# Minibinder variants against heat shock factor-binding protein 1

The target is heat shock factor-binding protein 1 from Protostomia.

Target sequence: MADSSADLRANNLNAVSVPDPKNVQDLSQYVAVLLQQMQDRFQIMSDQIIHRIDEMGNRIDDLEKNISDMMAHAGSDDSTGEK

Starting binder: SDETAKEMYDLFMEAHGKLKDAKDLSKLKAFAAEVLPQEWPQLVGDFLSAVAASPDHTTAAELGLMQSALEKARDRIKDRLDGFLAEIKAENNN

Computed backbone of the complex, before any changes:
């Protein structure tokens, strides 16, 4: 029953195959940063595209409405009966 | 990479300049709202697949893979915009 619990701390040593935690962290963290940068840029581009198209469409729609209002009463009238 | 995002923006602005009817611009807005969200998952998939296949994970290599994924998304957007414009032209000719 005696447990002489060998002192396993070894002297160890020269573990050349141990991955550097900084290298592993850099790989995963770097990919996450790249993804975030790509997502952020895509979102900004998407918002700019939509806003610009909407802005011009609104201007044209307003102009068309103003012209249509000015021309809507351009005298289509049943006064002659001979159209 | 800034340049590629600007190229995608410019593609839509070029298509915008070819349309003079608010109705057609409204269709372009709807097209952009449908297409751009679909391109993000594809872009992410292309990028992650390239990273997983690459033996080189230096900063320069990963930036190059990001740029390549952006360029593929630009090219797909251009192709879909060309198809949209052809459809608008066909509608206006009929």
């Amino acid at each position: 029953m005696a447990d002489s619990s060998a002192d396993l701390r070894a002297n160890n040593l020269n573990a050349v195959s141990v991955p550097d935690p900084k290298n592993v962290q850099d790989l995963s963290q770097y990919v996450a940063v790249l993804l975030q940068q790509m997502q952020d840029r895509f979102q900004i581009m998407s918002d700019q595209i939509i806003h610009r198209i909407d802005e011009m469409g609104n201007r044209i729609d307003d102009l068309e409405k103003n012209i249509s209002d000015m021309m809507a009463h351009a005298g289509s009238d049943d006064s002659t009966g001979e159209k | 990479s800034d340049e590629t995002a600007k190229e995608m923006y410019d593609l839509f602005m070029e298509a915008h300049g070819k349309l003079k009817d608010a109705k057609d611009l409204s269709k372009l807005k709807a097209f952009a709202a449908e297409v751009l969200p679909q391109e993000w998952p594809q872009l992410v998939g292309d990028f992650l697949s390239a990273v997983a296949a690459s033996p080189d994970h230096t900063t320069a290599a990963e930036l190059g893979l990001m740029q390549s994924a952006l360029e593929k998304a630009r090219d797909r957007i251009k192709d879909r915009l060309d198809g949209f414009l052809a459809e608008i032209k066909a509608e206006n000719n009929n």

All structures and binding effects here are computed, and only experiments could confirm them.

## Step 1: M8->L and K29->H

The model predicts impaired binding for M8->L with K29->H. In the starting binder, M8 rests on target M45, while K29 lies against target I50 and forms a salt bridge with D54. The variant cannot be placed reliably. A shorter, mostly neutral histidine would plausibly lose that bridge.

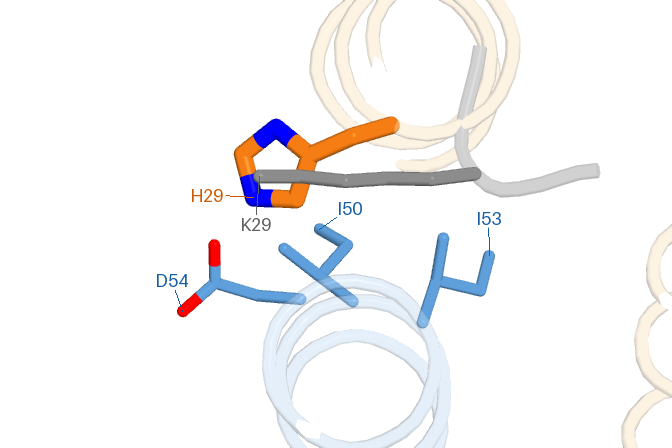
K29->H near target I50, I53 and D54, with the old side chain gray, the new one orange and target residues blue. The close-ups each come from a single predicted structure, whose polar contacts are dashed; the description keeps to bonds found in a majority of the models.

## Step 2: F12->Q and D21->A

Under F12->Q and D21->A, predicted affinity goes down. Binder F12 contacts target I49, whereas binder D21, in a loop, has no steady partner. No dependable structure emerges, but polar glutamine may be a poor match for isoleucine.

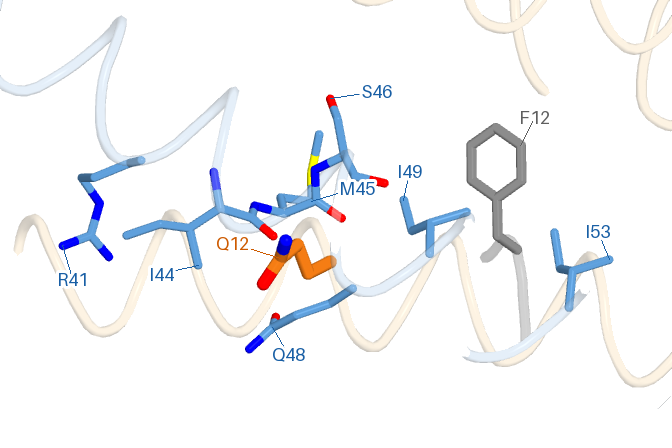
F12->Q overlaid on the earlier pose, near target M45, I49 and I53.

## Step 3: Y9->S and L63->Y

The computed verdict on Y9->S with L63->Y is detrimental. Binder Y9 covers target Q48 and I49, and binder L63 only grazes target Y30 and L34. The new contacts are uncertain, though serine is probably too small to replace the ring.

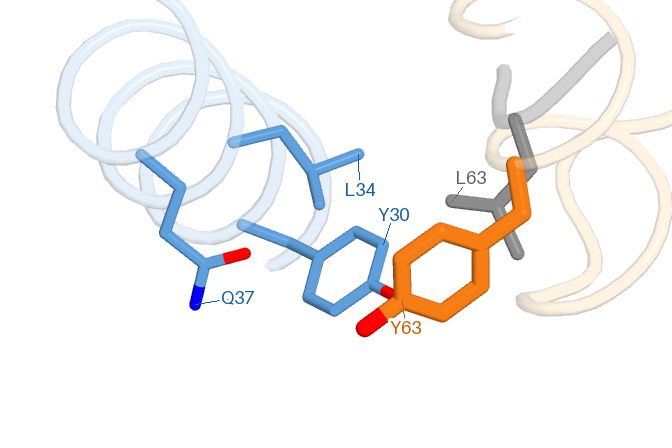
L63->Y near target Y30, L34 and Q37.

## Step 4: L25->Q and T59->S

Modelling L25->Q with T59->S gives impaired binding. Binder L25 meets target M56, and binder T59 touches target Y30 and hydrogen-bonds to it through the backbone. Both mutations reduce nonpolar surface, a possible cause that the variant's unresolved placement leaves open.

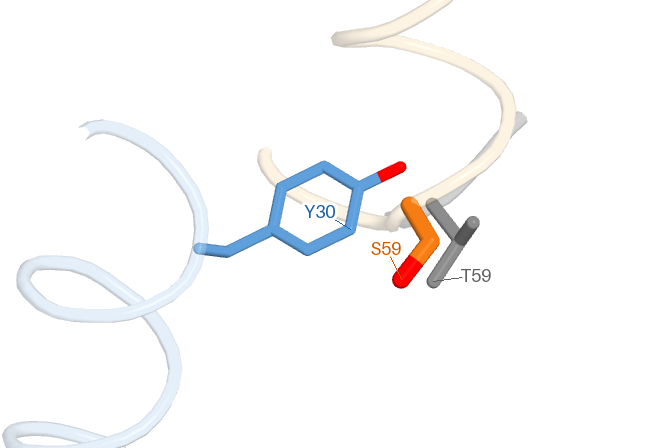
T59->S overlaid on the earlier pose, beside target Y30.

## Step 5: H16->A and E39->I

With H16->A and E39->I, expected affinity falls. Binder H16 lies against target I53 and M56, and binder E39 against target F42. The variant has no trustworthy pose, and these contacts do not show which mutation is responsible.

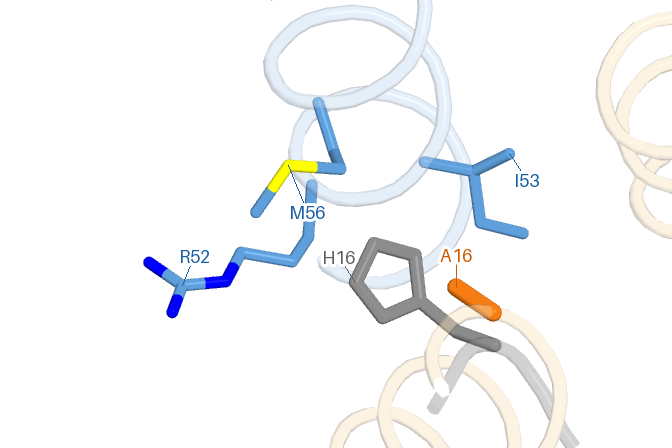
H16->A overlaid on the earlier pose, near target R52, I53 and M56.

## Step 6: F12->L and A33->L

The variant with F12->L and A33->L is predicted to be detrimental. Binder F12 sits on target I49, and binder A33 brushes target I50. Losing the ring or crowding position 33 could be the cause, but the complex is too uncertain to tell.

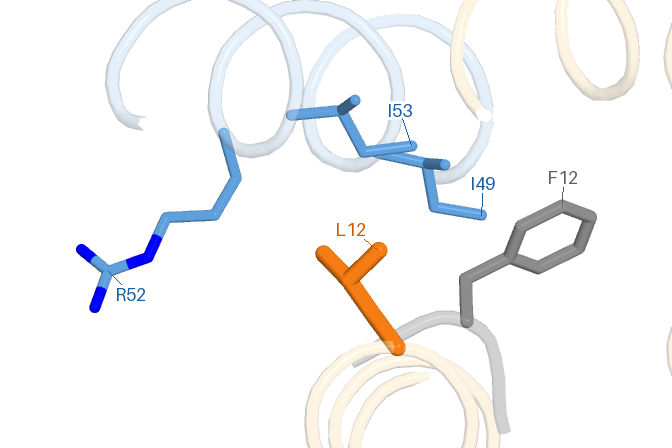
F12->L overlaid on the earlier pose, near target I49, R52 and I53.

## Step 7: L28->F and E39->D

For L28->F with E39->D, the model reports weaker binding. Binder L28 contacts target I53, and binder E39 contacts target F42. No reliable arrangement is found. The shorter aspartate might put its charge against the target's ring, or the added phenylalanine might fit poorly.

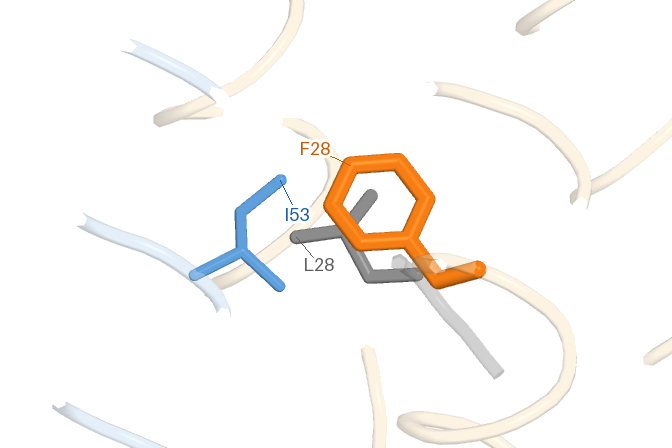
L28->F beside target I53.

## Step 8: Y9->Q and L36->E

Under Y9->Q and L36->E, computed affinity drops. Binder Y9 meets target Q48 and I49, and binder L36 nestles among target F42, S46 and I49. The new pose is undetermined, but burying a charge in this largely nonpolar patch is likely costly. The starting binder remains the working design.

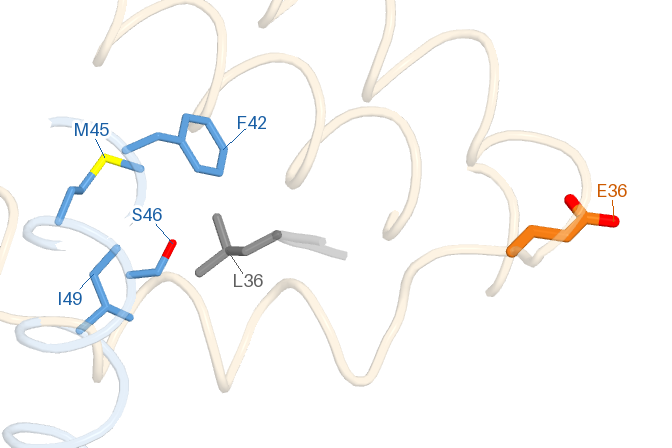
L36->E overlaid on the earlier pose, among target F42, M45, S46 and I49.

## Step 9: D21->T and E62->V

The predicted verdict on D21->T with E62->V is strongly beneficial. Binder position 21 goes from no steady contact to a glancing one with target I60. Binder V62 lies against target Y30, as E62 did, and nonpolar valine plausibly suits that ring better. Removing two negative charges may also help against an acidic target. The mutations are not separated, and both enter the working design.

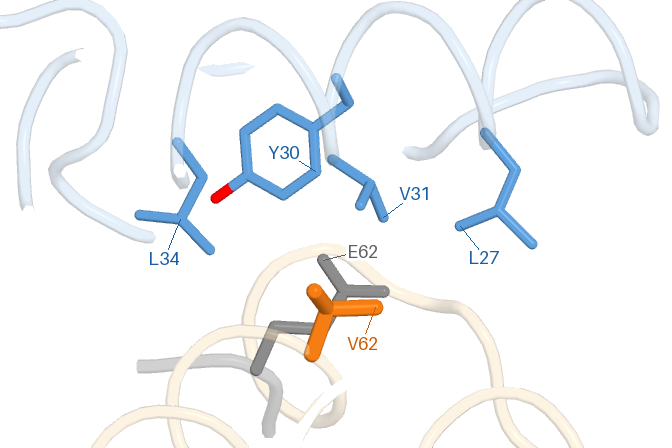
E62->V near target L27, Y30, V31 and L34.

## Step 10: M13->I and L63->Q

The model shows essentially unaltered binding for M13->I with L63->Q. Binder I13 keeps the methionine's contact with target R52. Binder L63, which in the working design touches target L13, N14, A15 and L34, gives way to a glutamine that hydrogen-bonds to target Y30. Binder L70 also reaches target M38. Gains and losses may cancel, and neither mutation is kept.

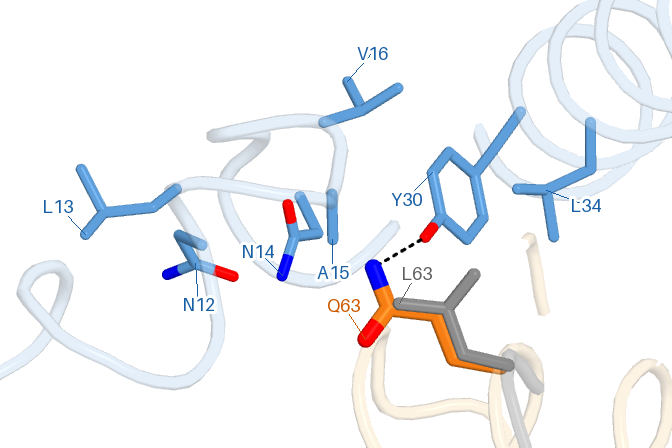
L63->Q near target L13, N14, A15, Y30 and L34.

## Step 11: A5->L and S26->R

Under A5->L and S26->R, predicted affinity goes up. Binder A5 scarcely reaches target M45, whereas leucine fits against target R41, F42 and M45. Binder S26 has no steady partner, and arginine only grazes target D61. Binder L70 picks up target M38. The contacts suggest that leucine fills a gap, although its effect is not isolated. Both mutations join the working design.

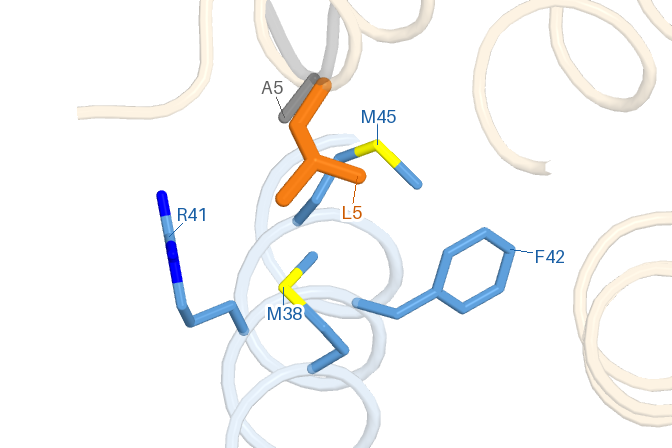
A5->L with the old binder overlaid on the new pose, near target M38, R41, F42 and M45.

## Step 12: L48->Y and V51->I

The pair L48->Y and V51->I is computed to be inconsequential. Binder Y48 settles on target V31 and L35, which leucine only skimmed. Binder position 51 shifts from target L27 to V31, and binder M66 gains target L35. The extra packing brings no clear benefit, so the working design stands.

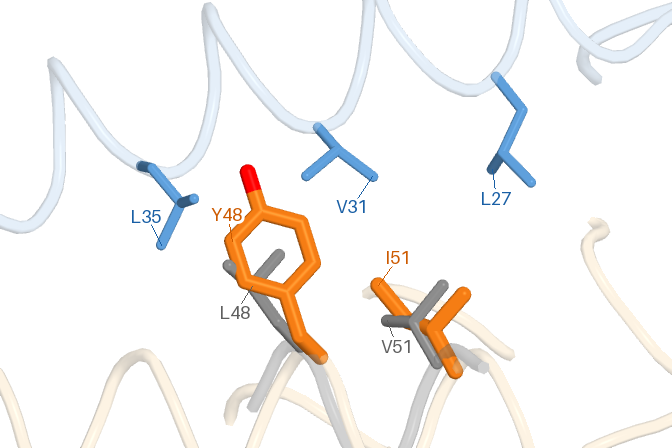
L48->Y and V51->I near target L27, V31 and L35.

## Step 13: L36->W and T59->K

Modelling L36->W with T59->K gives impaired binding. Binder W36 retains target F42, S46 and I49 and adds M45, while binder M8 gains target F42. Binder K59 reaches the backbone of target A15 and V18 but loses threonine's side-chain hydrogen bond to target D20, keeping the backbone one. That loss or tryptophan's bulk may outweigh the additions. Neither mutation is kept.

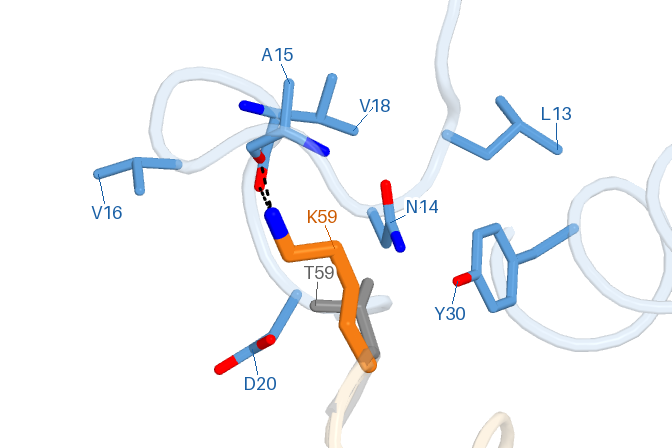
T59->K near target A15, V18, D20 and Y30.

## Step 14: H16->A and L63->Q

With H16->A and L63->Q, expected affinity rises. Binder A16 preserves histidine's contact with target M56. Binder position 63 trades packing against target L34 for hydrogen bonds to target Y30 and the L13 backbone, perhaps anchoring the target's loop. Binder V51 loses target L27.

Both mutations are carried forward. Each appears earlier without a gain (steps 5 and 10), so their value seems to depend on the accompanying sequence.

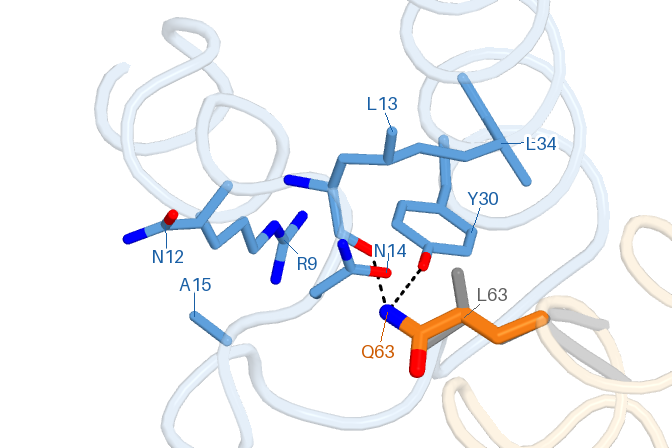
L63->Q near target L13, N14, Y30 and L34.

## Step 15: L28->Y and Q63->Y

The predicted effect of L28->Y with Q63->Y is inconsequential. Binder position 28 still meets target I53, and binder Y63 replaces glutamine's hydrogen bonds with packing against target N14 and L34. Binder A22 and L25 shift along the target helix, and binder R26 loses a salt bridge that the working design makes with target D61. These exchanges may balance out, and neither mutation is adopted.

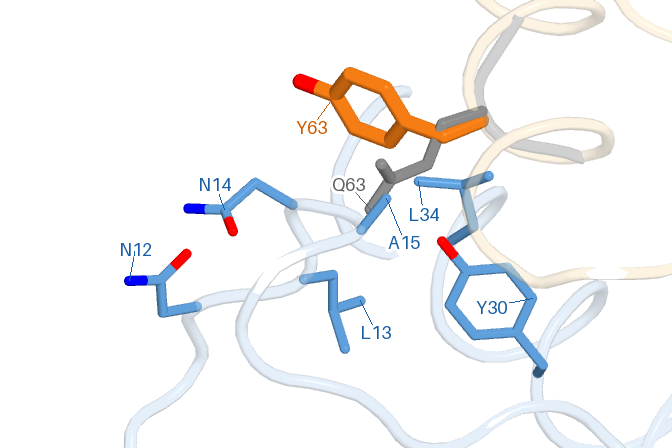
Q63->Y near target L13, N14, Y30 and L34.

## Step 16: K20->F and T58->R

The model reports about the same binding for K20->F with T58->R. Binder position 20 stays at the fringe of target I60, and binder R58 touches target D20 as threonine did, without forming a salt bridge. Binder L25 gains target I60. Both loop positions appear tolerant, and the working design is unchanged.

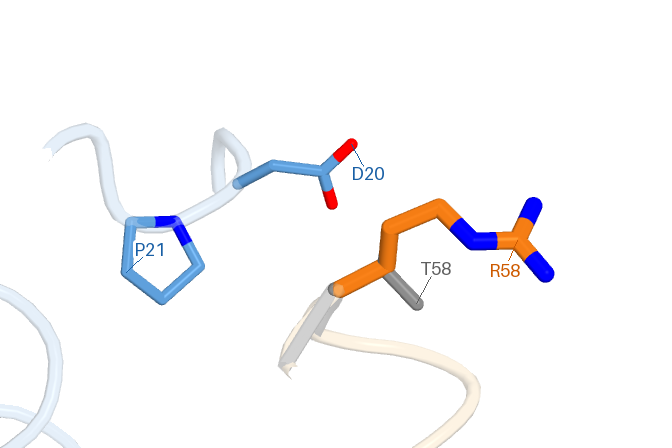
T58->R beside target D20 and P21.

## What the target favors

The best design comes from step 14 and is predicted to bind far better than the start. It carries A5->L, H16->A, D21->T, S26->R, E62->V and L63->Q.

Final binder: SDETLKEMYDLFMEAAGKLKTAKDLRKLKAFAAEVLPQEWPQLVGDFLSAVAASPDHTTAAVQGLMQSALEKARDRIKDRLDGFLAEIKAENNN

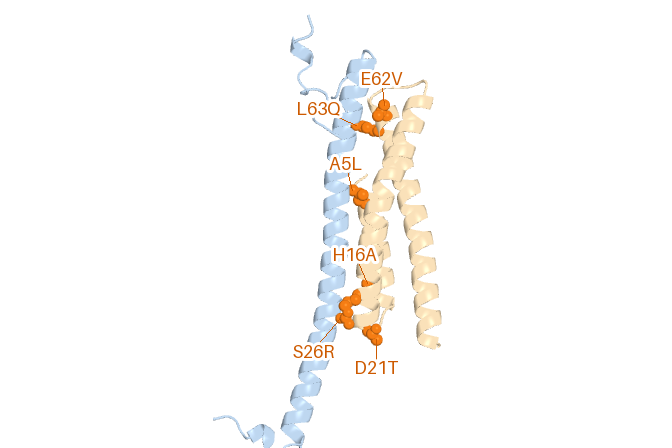
The final complex, with the target pale blue, the binder pale orange and side chains that differ from the start as orange spheres.

The predictions favor nonpolar and aromatic cover along the target's helical face. Binder L5, M8, Y9, F12 and L36 surround target F42, M45 and I49. Binder W40, V44, F47, M66 and L70 cover the target from V31 to F42, while binder A16, A22, L25 and L28 cover it from I53 to I60.

Around target Y30, the favored combination is a compact nonpolar binder residue at 62 with hydrogen-bonding T59 and Q63, although a variant with tyrosine at 63 does about as well. At the edges, binder D2, R26 and K29 complement the charges of target R41, D61 and D54, respectively.

Because every mutation is tested in a pair, the cautions are tentative. The predictions disfavor variants that remove the binder's rings at 9 or 12, put charge or great bulk at 36, make 25 polar, or replace K29 or T59. Added contacts alone do not ensure better predicted binding.